# Mutating a nanobody against phenol hydroxylase

The target is phenol hydroxylase from Gammaproteobacteria.

Target sequence, possibly a single domain: MMVNSNVESDEPIKQAHFVHVTGILKNKFVEFDYSIGTPTLYVELVLPFKQFRQFCIKHDVEELTTEQQHEVELDKLKWRHGQLD

Starting nanobody, numbered sequentially along the chain: QVQLQESGGGSVQPGGSLTLSCAASGYPFMLLKFGWFRQAPGKENEGVAAIDALDGTTTYADSVKGRFTISRDNAKDTVYLRMNSLKPEDTAIYYCASRLAYRPRGGTYDYWGQGTQVTVSS

Folding the sequences together gives this model.
């Protein structure tokens, strides 16, 4: 039966993929933060230059805006983590 | 923030040569693409040459092919435009521009220098 009522009506909203370059290691590797949807929920990754570019193209990434970078830095310092002594 | 500073402009006679330099700072050079653009009085801005800092891939406008050469020096974070066989129609303000090479949306250059004047006249 070809009637499948939930395929097209359940199309998920595409989340943005964010990249923020944080450093260059040994003049060979790009250090960066990668997140999906929520810039404050990121993972730290390291890739060689060419692979970094391929990764960014594959995921159609956006760089963090200045405001988003500030939000990430503030989140690292906020009391909501509950681990600050 | 990518910051670009052009230098090397000046006046030359037709047939002469000049080399423009564009010093880049504020972002890893190897993650950038660069372009040279020019604007003559009363004309729209036009692309002249472009280079990918990582792999050295270049492109040129038809009007400058064979006369102009874009290059880069990754050790000095600098892009060059060597201009030979200059003609009066090459007279313009030349701008260095840059973009992040890893953004999948192409076409726009987001970072611009202040420009350097090139004048070709007898």
């Amino acid at each position: 039966m070809m009637v499948n009522s939930n395929v097209e009506s359940d199309e998920p909203i595409k989340q943005a993929h964010f990249v923020h370059v944080t450093g260059i290691l040994k003049n060979k590797f790009v250090e960066f933060d990668y997140s999906i949807g929520t810039p404050t929920l990121y993972v730290e990754l390291v890739l060689p230059f060419k692979q970094f570019r391929q990764f960014c193209i594959k995921h159609d990434v956006e760089e963090l805006t200045t405001e988003q970078q500030h939000e990430v830095e503030l989140d690292k310092l906020k009391w909501r983590h509950g681990q600050l002594d | 923030q990518v910051q670009l500073q052009e230098s090397g402009g000046g006046s030359v006679q037709p047939g002469g040569s000049l080399t423009l330099s564009c010093a880049a700072s504020g972002y890893p050079f190897m993650l950038l693409k660069f372009g040279w653009f020019r604007q003559a009085p009363g004309k729209e801005n036009e692309g002249v040459a472009a280079i990918d800092a990582l792999d050295g891939t270049t492109t040129y406008a038809d009007s400058v092919k064979g006369r102009f050469t874009i290059s880069r020096d990754n050790a000095k974070d600098t892009v060059y435009l060597r201009m030979n066989s200059l003609k009066p129609e090459d007279t313009a303000i030349y701008y260095c521009a840059s973009r992040l090479a890893y953004r999948p949306r192409g076409g726009t250059y987001d970072y611009w220098g202040q420009g350097t004047q090139v004048t070709v006249s007898s």

Nothing was measured at the bench; every structure and every effect on binding is a model's prediction.

## 1. A101P

Under A101P, predicted binding is essentially unaffected. Ala101 in CDR3 only grazes Arg53 on the target's helix. Proline rests more fully against it, but the binder's neighbouring Tyr102 loses that same arginine, so the exchange may simply cancel out. The starting design remains the parent sequence.

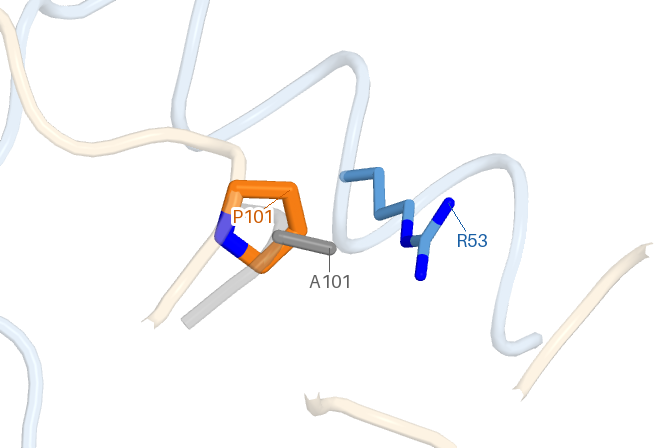
A101P beside target Arg53, with the old side chain gray, the new one orange and target residues blue. Only one of the repeated predictions is pictured each time, with dashes for its possible hydrogen bonds; some don't hold up in repeat predictions, and the text doesn't count them.

## 2. L31V/Y102F

Following L31V/Y102F, the modelled complex shows impaired binding. In the parent, Leu31 of CDR1 sits among target Val21, Val30, Phe49 and Phe52, while Tyr102 lies along the helix and hydrogen-bonds to target Glu63. The mutant cannot be placed reliably. Either the shorter reach of valine or the missing hydroxyl could be responsible.

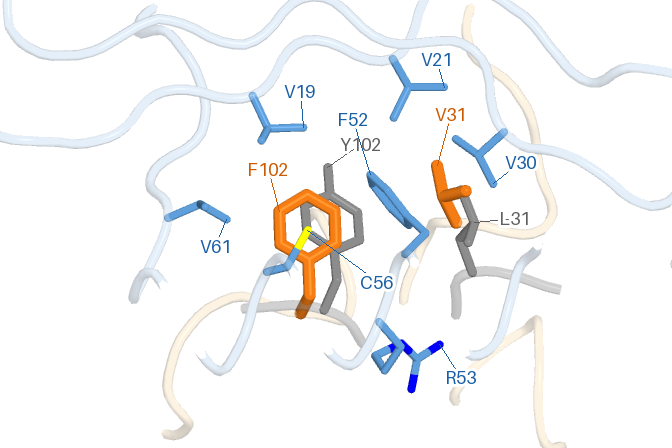
L31V/Y102F with target residues including Val21, Val30, Phe52 and Cys56.

## 3. M30Y/L54W

M30Y/L54W is predicted to reduce affinity. Met30 in CDR1 and Leu54 in CDR2 both lean on target Phe49, and Leu54 also meets target Arg53. With no trustworthy pose for the mutant, I can only suspect that two large, rigid rings fit here less well than the aliphatic chains.

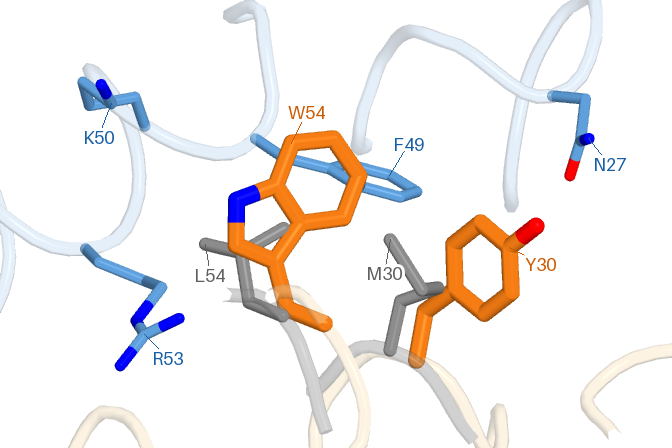
M30Y/L54W with target Asn27, Phe49, Lys50 and Arg53.

## 4. L100K/D110A

Per the model, L100K/D110A probably does not alter affinity. In CDR3, Lys100 keeps the leucine's contact with target Glu63 and adds a salt bridge, while position 110 has no lasting contact either way. The binder's Tyr102 again loses target Arg53. The new ion pair brings no net gain, perhaps because burying charges has its own cost.

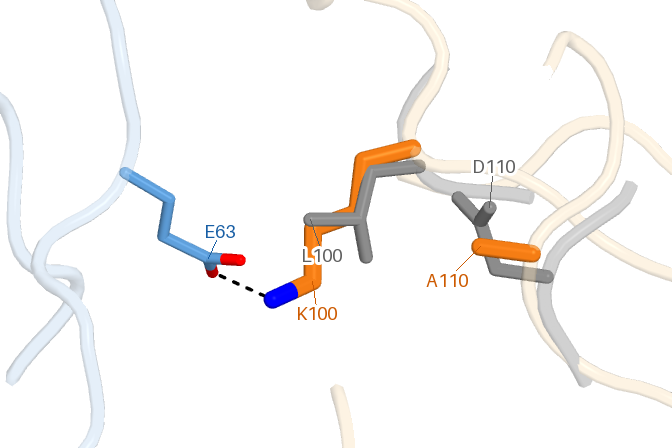
L100K/D110A with target Glu63.

## 5. L54F/P104H

Following L54F/P104H, the target is expected to be bound about as well as by the parent sequence. Phe54 keeps target Phe49 but gives up Arg53. In CDR3, histidine trades the proline's contact with target Asp60 for one with Ile57. The contacts shift without evident benefit, and the parent stays.

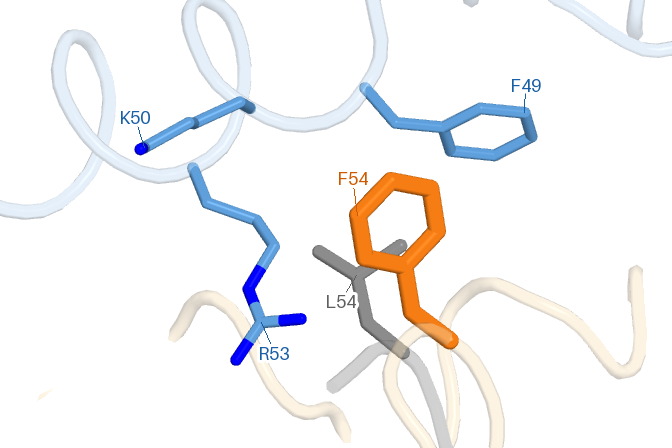
L54F with target Phe49, Lys50 and Arg53.

## 6. Y27S/L31A

Under Y27S/L31A, predicted binding is worse. Both CDR1 residues touch target Val21 in the parent, and Leu31 spans the hydrophobic patch between the strands and the helix. The mutant has no dependable pose, plausibly because serine and alanine are too small to cover that surface.

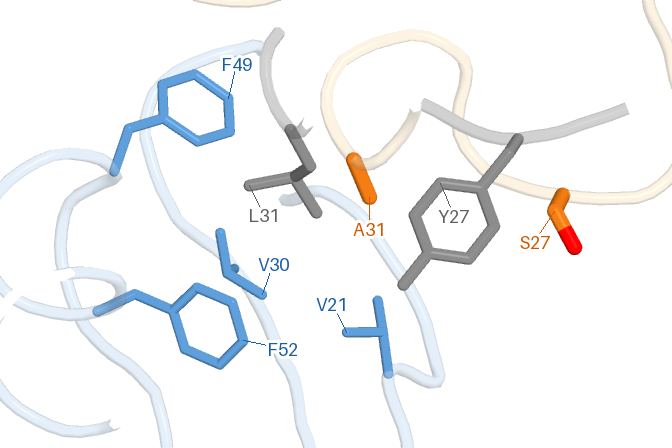
Y27S/L31A with target Val21, Val30, Phe49 and Phe52.

## 7. P28L/L31I

Following P28L/L31I, the complex shows impaired binding in the prediction. Pro28 in CDR1 normally rests against target Ile24, but this mutant's placement is uncertain. Isoleucine matches Leu31 in size and branches closer to the backbone, so shape may matter, although losing the proline could also be the cause.

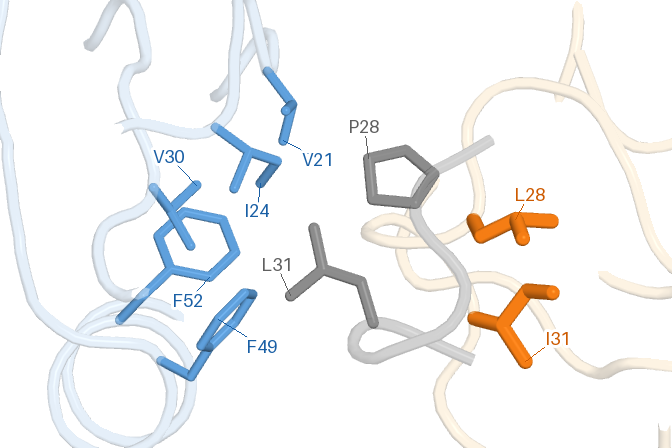
P28L/L31I laid onto the parent's pose, with target Val21, Ile24, Val30, Phe49 and Phe52.

## 8. P28F/Y102W

P28F/Y102W is computed to enhance affinity. Where Pro28 reached only target Ile24, phenylalanine lies along the strand from Val21 through Thr22 and Gly23 to Ile24. The side-chain-free glycine presumably lets a flat ring come close. The binder's Leu31 gains Ile24 too.

Trp102 keeps target Phe52 and Cys56 but loses Arg53 and the hydrogen bond to Glu63, so that bond is dispensable here. The credit cannot be divided, and both mutations enter the parent sequence.

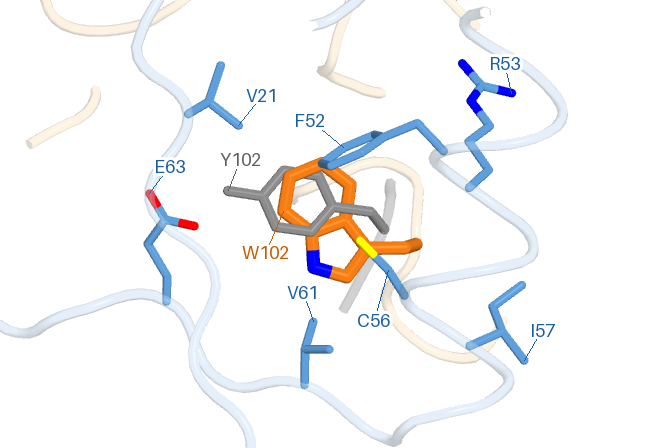
Y102W with target residues including Phe52, Arg53, Cys56 and Glu63.

## 9. L100I/W102P

Per the model, L100I/W102P probably lowers affinity. The nanobody settles in a different pose, with Ile100 off target Glu63 and Pro102 touching target Arg53 and Ile57 instead of Phe52 and Cys56. Proline removes the broad indole and constrains the backbone, a plausible cause, though the isoleucine may contribute.

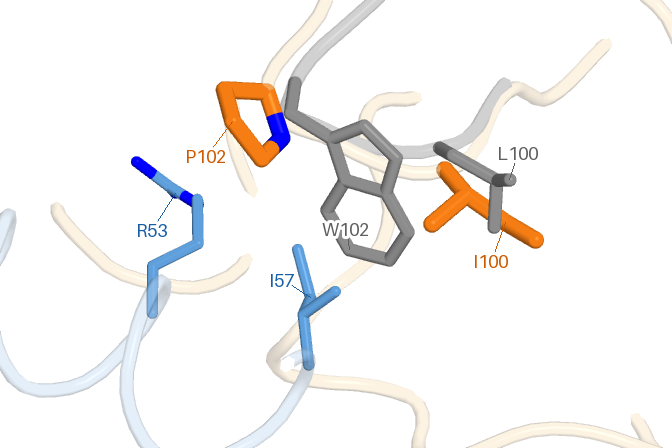
L100I/W102P with target Arg53 and Ile57, the parent superimposed on the mutant's pose.

## 10. F28N

Following F28N, the target is expected to be bound less well than by the parent sequence. Asn28 retains only target Ile24, which the binder's Leu31 now loses. This single mutation shows the value of Phe28, probably because a small polar amide cannot cover the strand as the ring does.

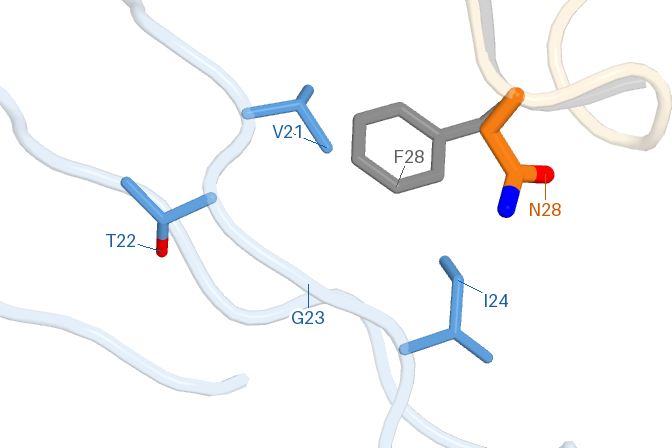
F28N with target Val21, Thr22, Gly23 and Ile24.

## 11. L100R/P104R

Under L100R/P104R, predicted binding is better. Arg100 preserves the contact with target Glu63 and adds a salt bridge. Pro104 has no persistent contact in this parent, whereas Arg104 pairs with target Asp60. CDR3 now offers complementary charge to an acidic loop. Lysine's bridge to Glu63 brought no net gain earlier, so the Asp60 pairing may matter, but neither arginine is tested alone. Both are carried forward.

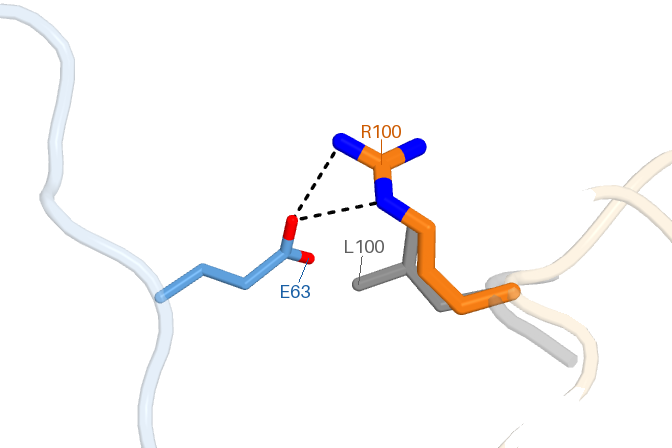
L100R with target Glu63.

## 12. L31F

Following L31F, the modelled complex shows severely impaired binding. Phe31 keeps target Val21, Ile24, Val30 and Phe49 and adds Phe52, while the binder's Arg104 gains target Ile57. However, the binder's Tyr27 loses target Val21, and Phe28 loses target Gly23. The ring may wedge its CDR1 neighbours off the strand. Touching more residues evidently does not guarantee a better fit.

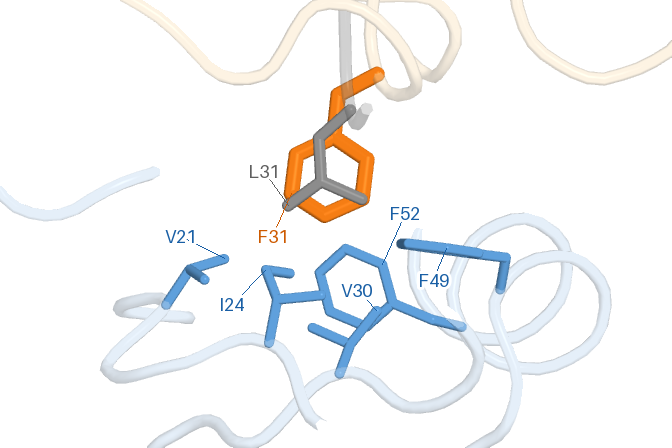
L31F with target Val21, Ile24, Val30, Phe49 and Phe52.

## 13. F28P/R100K

F28P/R100K is predicted to be an affinity-reducing change. Lys100 maintains the salt bridge to target Glu63, but Pro28 gives up target Val21 and Gly23. The binder's Leu31 and Trp102 gain target Phe52 and Val61, respectively, without making up the difference. Given F28N, losing the ring is the likelier cause, although lysine cannot be cleared.

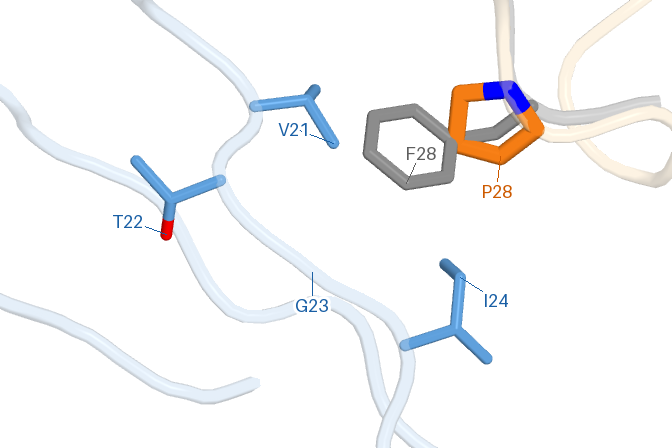
F28P with target Val21, Thr22, Gly23 and Ile24.

## 14. Y27R/R104Y

Per the model, Y27R/R104Y probably lowers affinity sharply. In the parent, Tyr27 touches target Val21 and hydrogen-bonds to Glu63, while Arg104 pairs with target Asp60. The mutant yields no reliable pose. Putting a charge beside the valine and removing the aspartate's partner could each hurt.

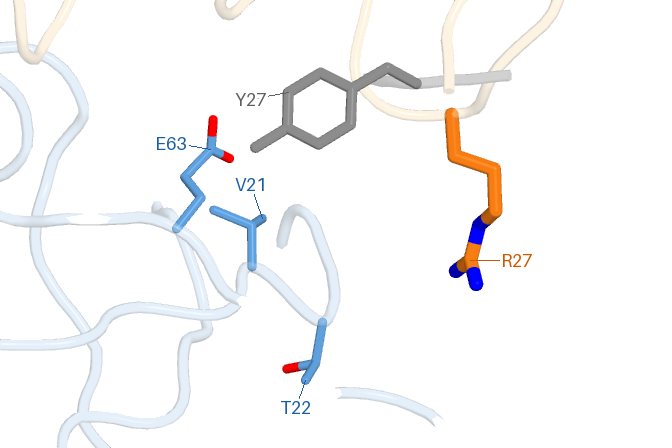
Y27R laid onto the parent's pose, with target Val21, Thr22 and Glu63.

## 15. D52Q

Following D52Q, the target is expected to be bound more weakly than by the parent sequence. Asp52 in CDR2 forms a salt bridge with target Arg53, and neutral glutamine makes no lasting contact in its place. The binder's Leu54 also loses that arginine, and Tyr27 loses target Val21. Met30 of the binder reaches target Asn27 and Lys33 no longer sits close to the like-charged Arg53, but neither compensates. The carboxylate seems to anchor CDR2.

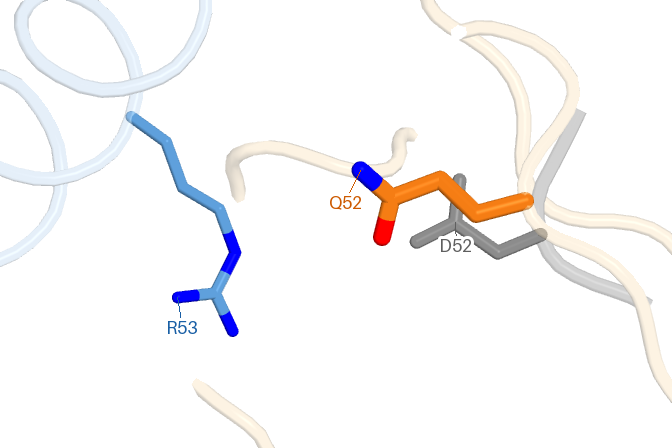
D52Q with target Arg53.

## 16. R103L

Under R103L, predicted binding improves. Arg103 in CDR3 has no steady partner, whereas leucine settles against target Val61, Glu62 and Glu63. The binder's Trp102 gains target Val19 and Val21, and Leu31 regains target Phe52, although Tyr27 loses its hold on Val21 and its hydrogen bond to Glu63. Even this acidic stretch offers nonpolar surface, which a compact aliphatic side chain appears to use well. Leu103 joins the parent sequence.

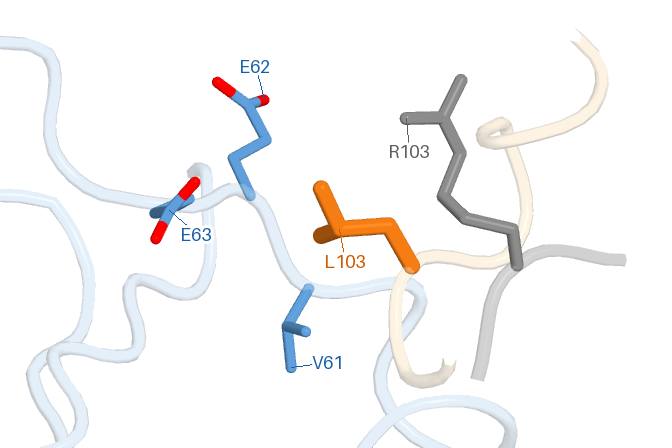
R103L with target Val61, Glu62 and Glu63.

## 17. L103Y

Following L103Y, the computed complex shows much poorer binding. Tyr103 only brushes target Val61, and the binder's Trp102 loses target Val21. Recovering the hydrogen bond from the binder's Tyr27 to target Glu63 does not rescue it. Like arginine, tyrosine may be too long and polar at its tip to settle where leucine does.

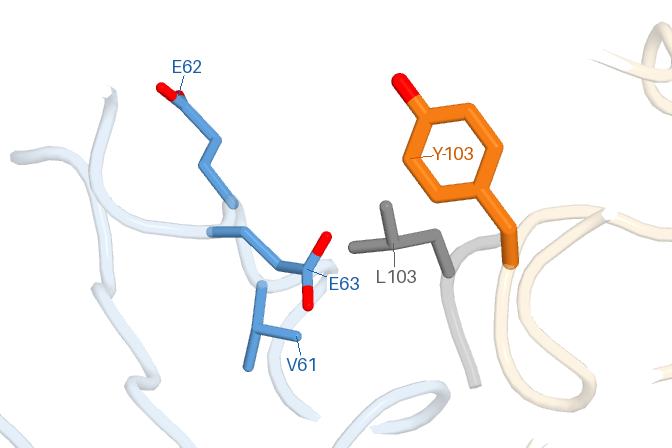
L103Y with target Val61, Glu62 and Glu63.

## 18. Y27F/D52Y

Y27F/D52Y is predicted to reduce affinity greatly. Phe27 sits more firmly against target Val21 than the now marginal tyrosine, but Tyr52 merely skims target Arg53, with no salt bridge. The binder's Trp102 picks up that arginine while Leu54 loses it, and Leu103 loses target Glu62. D52Q makes the missing carboxylate the main suspect, though the mutations are not separated here.

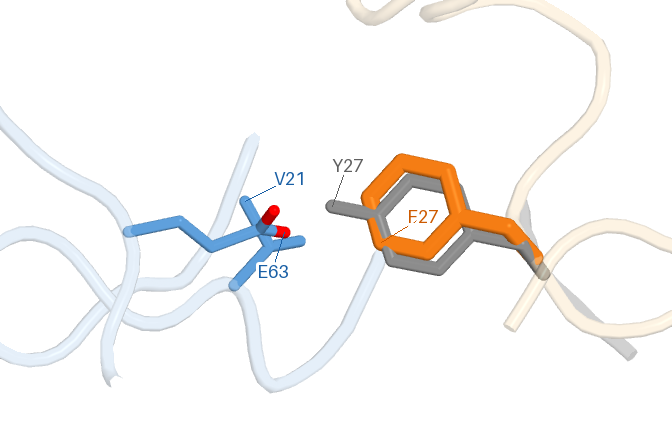
Y27F with target Val21 and Glu63.

## 19. K33N/T108D

Per the model, K33N/T108D probably boosts affinity. Neither Lys33 in CDR1 nor Thr108 in CDR3 has a steady target contact; Asn33 just grazes target Arg53, and Asp108 stays clear. Elsewhere, the binder's Met30 gains target Ile24 and Asn27, and its Ala53 gains target Phe49, while Leu31 loses target Phe52. Lys33 lay near Arg53 in an earlier parent, so reduced repulsion is conceivable, but direct contacts do not explain the gain. Both mutations are kept.

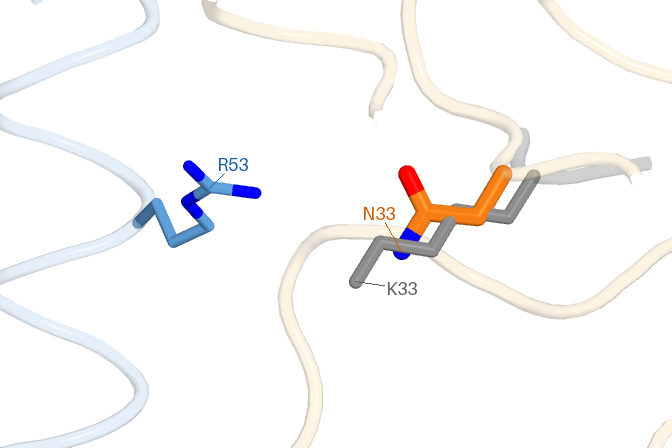
K33N with target Arg53.

## What this target wants from a binder

The best design carries P28F/K33N/L100R/Y102W/R103L/P104R/T108D. It has a confidently modelled interface and is predicted to bind far better than the starting nanobody.

Final sequence: QVQLQESGGGSVQPGGSLTLSCAASGYFFMLLNFGWFRQAPGKENEGVAAIDALDGTTTYADSVKGRFTISRDNAKDTVYLRMNSLKPEDTAIYYCASRRAWLRRGGDYDYWGQGTQVTVSS

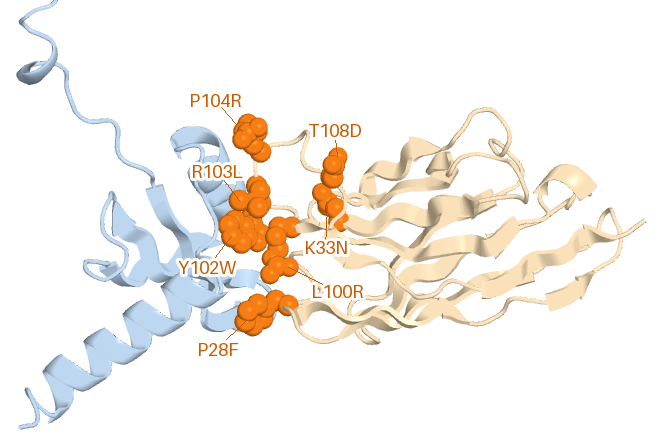
The whole final complex, with the target pale blue, the binder pale orange and side chains that differ from the start as orange spheres.

The predictions favor well-fitted hydrophobic side chains across the target's strands and helix. On the binder, that means an aromatic ring at 28 over target Val21, Gly23 and Ile24, and leucine at 31 between the strands and target Phe49. The binder's Met30 and Leu54 flank that phenylalanine. In CDR3, Trp102 reaches from target Val19 and Val21 to Phe52 and Cys56, and Leu103 rests against target Val61.

Around this core, they favor matched charges: the binder's Asp52 against target Arg53, and arginines at 100 and 104 against target Glu63 and Asp60. The arginines are supported only as a pair, as are the binder's Asn33 and Asp108.

The clearest things to avoid, according to the predictions, are phenylalanine at binder position 31, arginine or tyrosine at 103, and loss of the ring at 28 or the acid at 52. Smaller or beta-branched residues at 31, proline at 102 and paired large rings at 30 and 54 also look unfavorable, though each comes from a double mutant. An extra contact or hydrogen bond seems to be worth little if neighbouring side chains lose their fit.